# Fitting a helical minibinder to a charged and aromatic site on a DNA repair methyltransferase

A surface that mixes basic side chains, aromatic rings and glycine backbone poses a difficult chemical problem: a partner must cover the nonpolar groups while compensating the polar ones for the water they lose. The site examined here, on the methylated-DNA--[protein]-cysteine S-methyltransferase of Candidatus Woesearchaeota, was such a surface.

Target sequence: MRLDERVWAFVSKVPEGKVTTYGEIAKALGTKAFRAIGGALSRNPTPIVVPCHRVVKSNGGIGGFFGKKRLISKKRELLEKEGIRFKERSDGLYVDDFKRMLFRF

Starting sequence of the 75-residue minibinder: MREAAERSWDAWDAWLENRSEENKRELIRRAEEVIRAVEEGEEAEELIELVRSASDDELHNLMEDIAVDLSFILQ

The two are predicted to dock like this:
Amino acid sequence: MRLDERVWAFVSKVPEGKVTTYGEIAKALGTKAFRAIGGALSRNPTPIVVPCHRVVKSNGGIGGFFGKKRLISKKRELLEKEGIRFKERSDGLYVDDFKRMLFRF
Amino acid sequence: MREAAERSWDAWDAWLENRSEENKRELIRRAEEVIRAVEEGEEAEELIELVRSASDDELHNLMEDIAVDLSFILQ
Repeated sequence: MRLDERVWAFVSKVPEGKVTTYGEIAKALGTKAFRAIGGALSRNPTPIVVPCHRVVKSNGGIGGFFGKKRLISKKRELLEKEGIRFKERSDGLYVDDFKRMLFRF
Repeated sequence: MREAAERSWDAWDAWLENRSEENKRELIRRAEEVIRAVEEGEEAEELIELVRSASDDELHNLMEDIAVDLSFILQ
């Protein structure tokens, strides 16, 4: 199985109402996975079907490093429709009850 | 932009495996490339300074931030 397809398969296991992280995907792949994960997620051919929007920061943050408000609003909307709640902090949006919402493979 | 992203992820993997100052400098350089590929002007310079001034823990968190955003931007 191609490495992209493995990453997509793991991400596809994350159910509605849960999130995961690069770290959790890397553990599932078993080794030096950040290049592979980053590449695979960026090449995702079917964004909603392979739910890359469920990948968040290891501290529960939604993202938003580059300040692309429209992208963050879309990601928030998708995750809220799935039952994820966010709390606002001075530096961004964070998944409420993150430890409970984190999906481990 | 994709090439810059891929180089940054390679540098991030290398730094996580060996936290040397050389690998940290390479990671910072590659992060700057990504930032300049996505942002311009004062916004880019502010983000670059954030990366340059980061502690090791902060840098790892910033790279996670960048990676999460890039998966959306590059699609």

However reasonable they appear, the structures and binding effects described here were computed rather than measured.

In the starting model, the binder's first helix lay against target F34, R35, S42 and R43. Its fourth helix reached target Y22, L41 and K57 and the loop carrying G64, F65 and F66, whose rings also met the binder's middle helices. A script chose the changes, and each variant was made from and compared with the incumbent, the best design up to that point.

## L47→K + I66→M + A67→M

Together, L47→K + I66→M + A67→M were predicted to be helpful, and the variant became the incumbent. Binder A67 had touched only target Y22, whereas M67 also reached F34 and G38, although a backbone hydrogen bond to Y22 disappeared. Binder M66 stayed against target F65 and F66, and K47 traded packing on F66 for a hydrogen bond to the F65 backbone. Fuller packing may have contributed, but no single change could be credited.

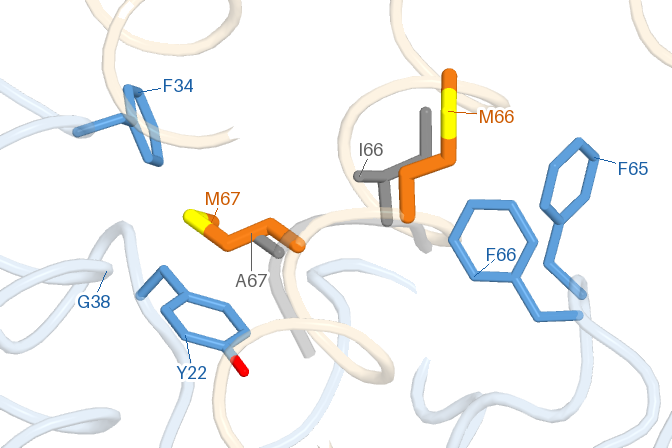
Binder changes A67→M and I66→M, with old side chains in gray and new ones in orange, beside target Y22, F34, G38, F65 and F66 in blue. The close-ups each come from a single predicted structure, whose polar contacts are dashed; some don't hold up in repeat predictions, and the text doesn't count them.

## I73→Y

I73→Y was predicted to be harmless but brought no clear gain, so the incumbent stood. The isoleucine had rested against target K68, and the tyrosine extended this contact to target F66 and L71. The position appeared to have room for a ring without rewarding the extra surface covered.

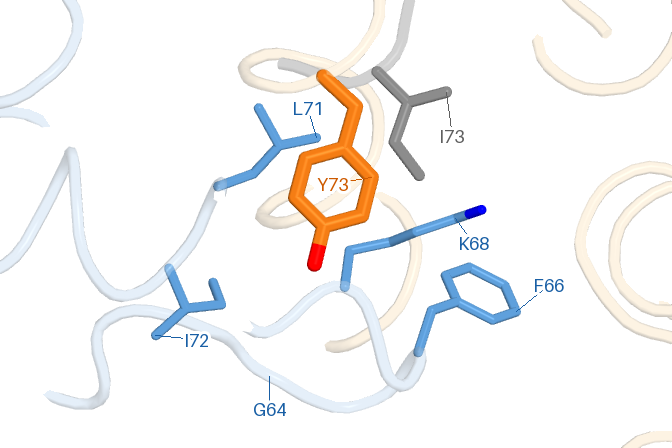
Binder change I73→Y near target F66, K68 and L71.

## Q75→R

Predicted binding was weaker with Q75→R, which was discarded. The binder's terminal glutamine had hydrogen-bonded to the backbone of target L41. Arginine remained against target S42 and reached P47 and C52, but lacked that bond. Its loss, or added positive charge near a basic surface, may have outweighed the new packing.

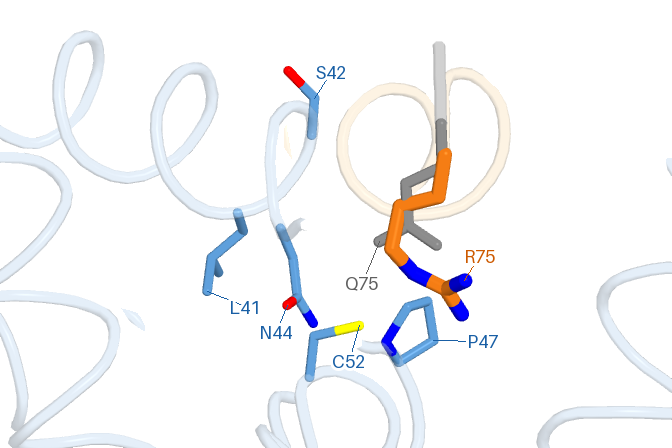
Binder change Q75→R with target L41, S42, P47 and C52.

## V68→K

The change V68→K was predicted to be harmful and was not kept. Valine had fitted against target Y22, K57 and G63. The lysine retained the first two contacts and hydrogen-bonded to the backbone of target I62, but brought its positive charge close to target K75. Repulsion probably cost more than the bond returned.

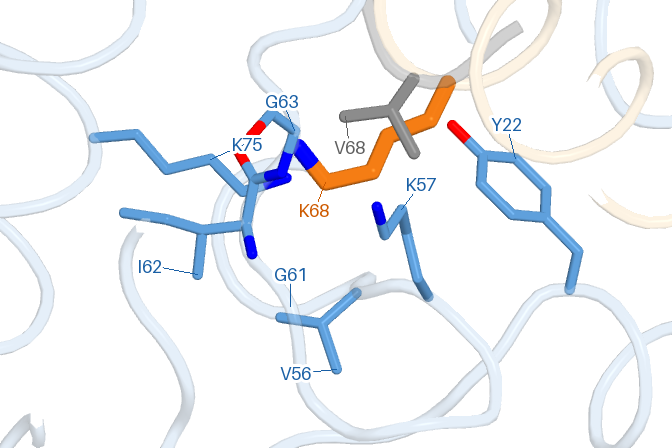
Binder change V68→K among target Y22, K57, I62, G63 and K75.

## W9→E + I35→Y + N61→E

With W9→E + I35→Y + N61→E, predicted binding was weaker, and the incumbent remained. Binder W9 had lain over target R35 and G38, I35 had touched target F66, and N61 had hydrogen-bonded to target K57. The variant could not be placed reliably, so its contacts were unknown. Adding acidic residues against a basic target was apparently not enough in itself.

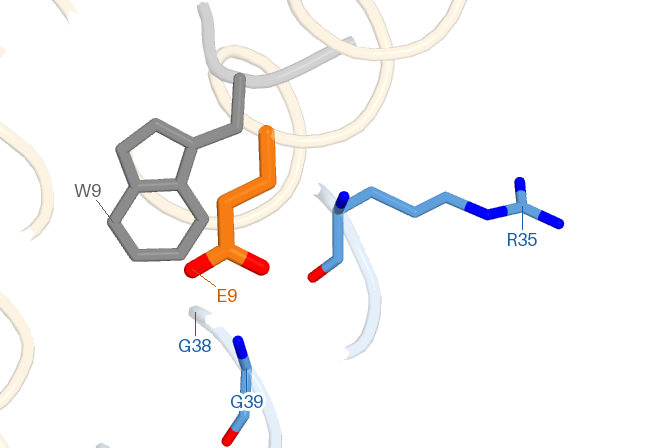
Binder change W9→E beside target R35, G38 and G39.

## W9→R

On its own, W9→R made predicted binding far weaker and was rejected. No dependable model of the complex emerged. In the incumbent, the flat indole on the first helix covered target R35 and G38, where glycine allows a ring to approach closely. Arginine presumably sacrificed that fit while setting a positive charge beside R35.

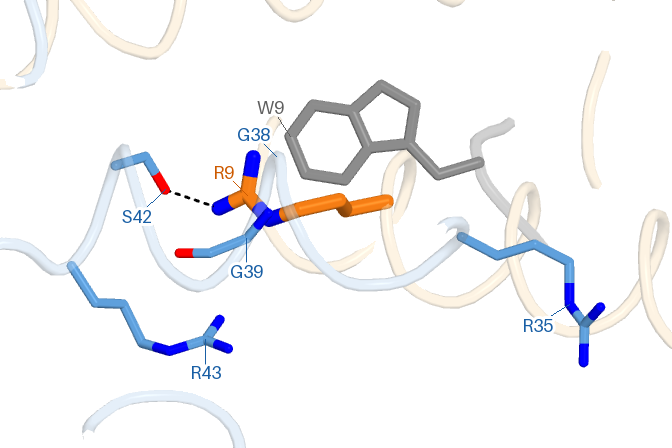
Binder change W9→R with target R35, G38, G39 and R43.

## R2→M + E64→L + D69→Y

The combination R2→M + E64→L + D69→Y was predicted to be very harmful and was dropped. All the replaced binder residues had made hydrogen bonds: R2 to target S42, E64 to target S58, and D69 to the backbone of target G64, F65 and F66. Because a carboxylate can gather several backbone amides of a loop, losing D69 was a plausible cause. The variant's position on the target was uncertain, however, and the changes were not tested separately.

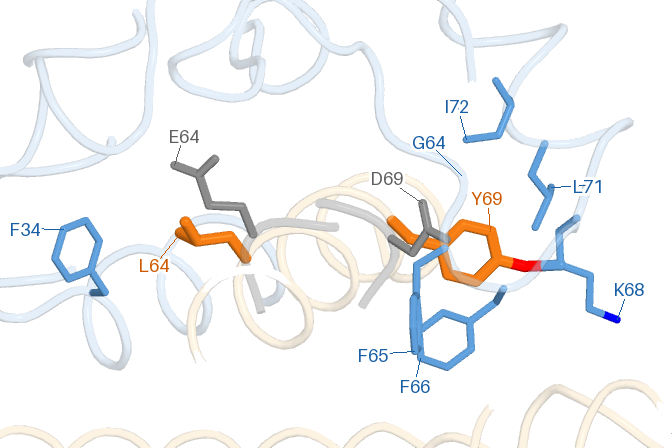
Binder changes D69→Y and E64→L with target F34, G64, F65 and F66.

## S71→D

Predicted binding was essentially unchanged by S71→D, and the incumbent kept its serine. Both residues touched target L41 from the fourth helix, and aspartate added packing and a hydrogen bond with target Y22. The cost of partly burying a charge may have cancelled that gain.

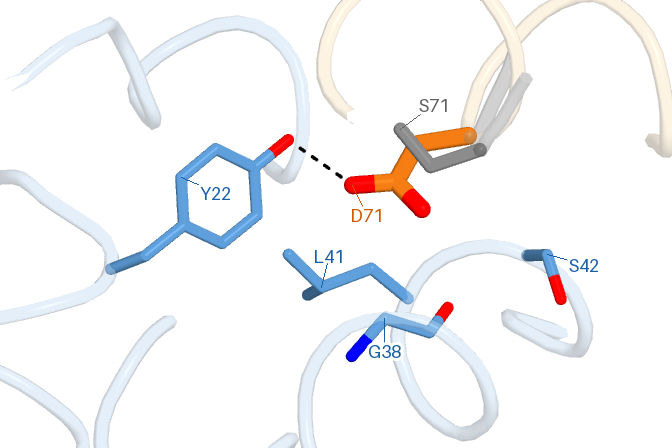
Binder change S71→D near target Y22, G38, L41 and S42.

## V68→D

V68→D gave far stronger predicted binding, and this variant became the incumbent. Like valine, the aspartate lay against target Y22 and K57, but it also formed hydrogen bonds to Y22 and the G63 backbone and a salt bridge with target K75. Since lysine at the same binder position had been predicted to be harmful, the simplest inference was that this pocket favored a negative charge able to accept hydrogen bonds.

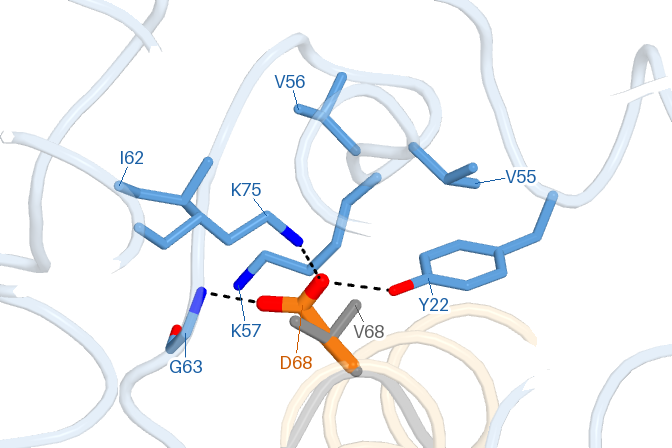
Binder change V68→D among target Y22, K57, G63 and K75.

## E6→R + W9→I + Q75→H

Predicted binding became much weaker under E6→R + W9→I + Q75→H, and none of these changes was retained. Binder E6 had formed salt bridges with target R35 and R43, W9 had covered R35 and G38, and Q75 had bonded to the target L41 backbone. The variant yielded no trustworthy bound arrangement. Charge reversal, loss of the indole and the altered terminus could each have contributed.

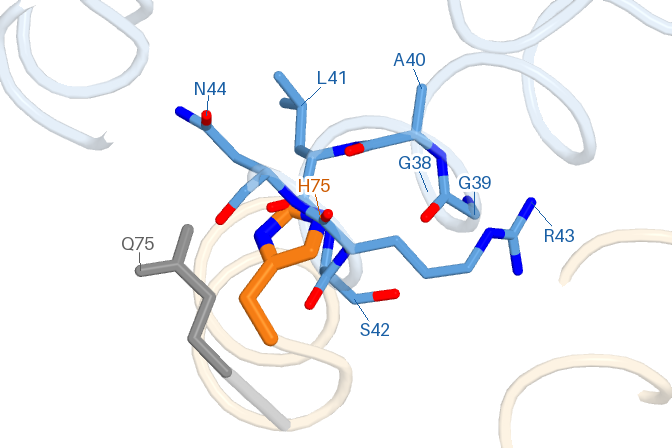
Binder change Q75→H, with the variant laid onto the earlier design's pose, near target L41, S42 and R43.

## L74→E

The single change L74→E was predicted to be strongly harmful, leaving the incumbent in place. Leucine had rested on target S42, whereas glutamate found no lasting partner. The neighboring binder residue Q75 also lost its hold on target S42 and the L41 backbone, suggesting that the leucine helped seat the end of the fourth helix.

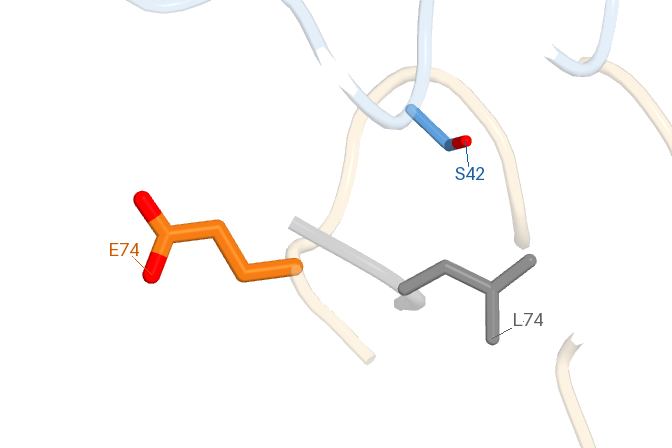
Binder change L74→E beside target S42.

## W12→F

W12→F weakened predicted binding and was set aside. Either ring could pack against target F34, but with phenylalanine binder H60 no longer touched F34, and binder D13 lost a hydrogen bond to the backbone of target A33. The larger indole may have supported the surrounding contacts as well as making its own.

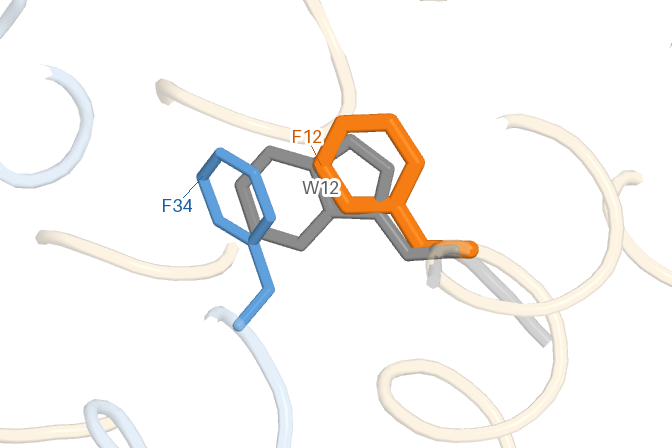
Binder change W12→F beside target F34.

## F72→M

F72→M was predicted to be harmless, though it did not displace the incumbent. Methionine preserved the phenylalanine's contacts with target L71 and K75 and gave up the one with C52. A flexible nonpolar chain therefore seemed an adequate substitute for the ring on this part of the fourth helix.

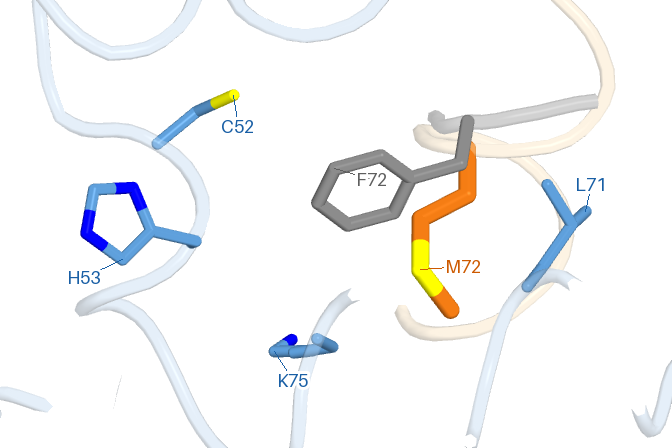
Binder change F72→M with target C52, H53, L71 and K75.

## M67→H

Far weaker predicted binding followed M67→H, so methionine was retained. In the incumbent it reached across target Y22, F34 and I37, while histidine only grazed Y22. Binder H60 also lost contact with target F34. The more polar, less flexible imidazole probably could not fill this hydrophobic patch.

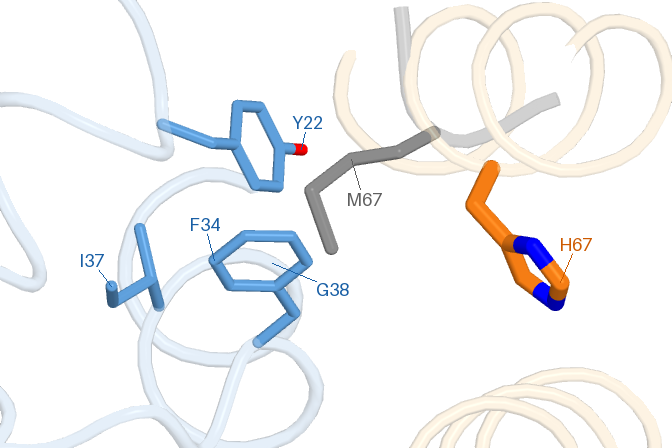
Binder change M67→H among target Y22, F34, I37 and G38.

## H60→L + M66→V + M67→W

The variant H60→L + M66→V + M67→W had much weaker predicted binding and was rejected. Binder H60 had touched target F34, M66 had met F65 and F66, and M67 had spanned Y22, F34 and I37. The new contacts could not be modelled with confidence. Tryptophan may have been too bulky, or valine too short and poorly suited to a helix, but the cause remained unresolved.

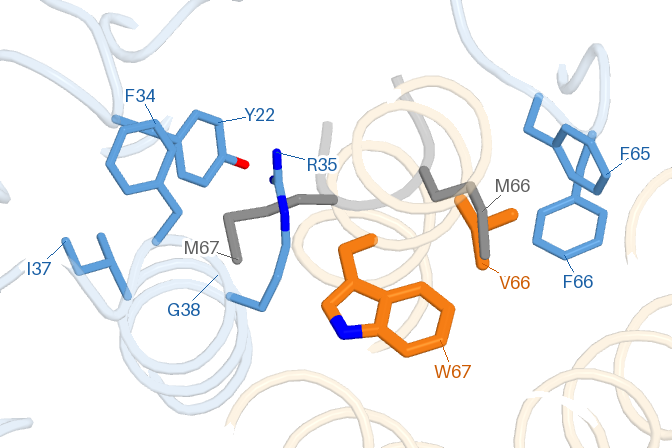
Binder changes M67→W and M66→V with target Y22, F34, I37, F65 and F66.

## E6→Q

E6→Q was predicted to be highly harmful and was not carried forward. Glutamate on the first helix had paired with target R35 and R43, whereas glutamine made only marginal contact with R35. Because the two side chains are nearly the same size, the comparison pointed to the negative charge as the important property.

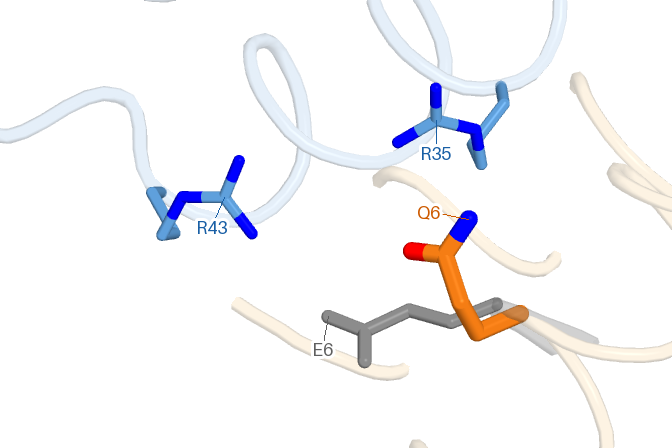
Binder change E6→Q beside target R35 and R43.

## S71→V

Predicted binding was stronger with S71→V, which entered the incumbent. Valine kept the serine's contact with target L41 and added one with target G38. A compact nonpolar group probably suited the space beside this glycine, adding packing without the desolvation cost that may have offset aspartate's contacts.

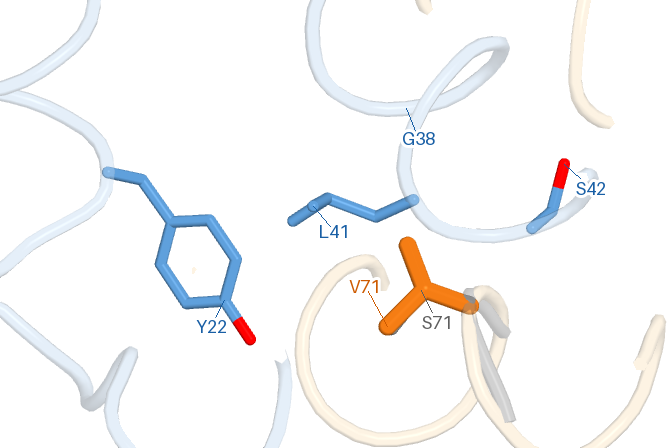
Binder change S71→V near target Y22, G38, L41 and S42.

## The resulting design and the target's preferences

The best design carried L47→K + I66→M + A67→M + V68→D + S71→V. Its predicted binding was far stronger than that of the starting design, and its interface was modelled with confidence.

Final sequence: MREAAERSWDAWDAWLENRSEENKRELIRRAEEVIRAVEEGEEAEEKIELVRSASDDELHNLMEDMMDDLVFILQ

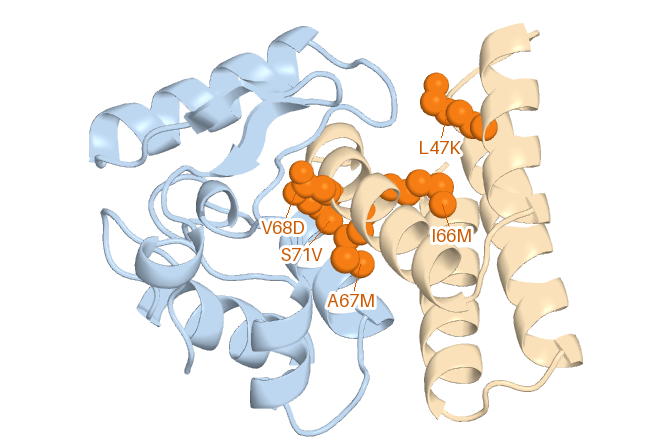
The whole final complex, with the target in pale blue, the binder in pale orange and the side chains that differ from the start as orange spheres.

The predictions favored negative charge where the target offered specific partners: aspartate at binder position 68, facing target Y22, G63 and K75, and glutamate at position 6, facing target R35 and R43. Binder D69, which bonded to the backbone of target G64 to F66, probably belonged with them, although it was never changed alone.

Elsewhere they favored well-fitted nonpolar side chains. These were tryptophans at binder positions 9 and 12, over target R35 and F34 respectively, methionine at 67 against target Y22 and F34, valine at 71 against target G38 and L41, and leucine at 74 on target S42. Binder K47 and M66 covered target F65 and F66, but their individual worth was not established. Binder positions 72 and 73 were more permissive, accepting methionine and tyrosine respectively.

The changes to avoid, by these predictions, were positive charge at binder positions 9, 68 and 75, loss of charge at 6, a smaller ring at 12, histidine at 67 and glutamate at 74. Extra contacts alone did not ensure stronger predicted binding, which seemed to depend on matching each side chain's charge and shape to the patch directly opposite.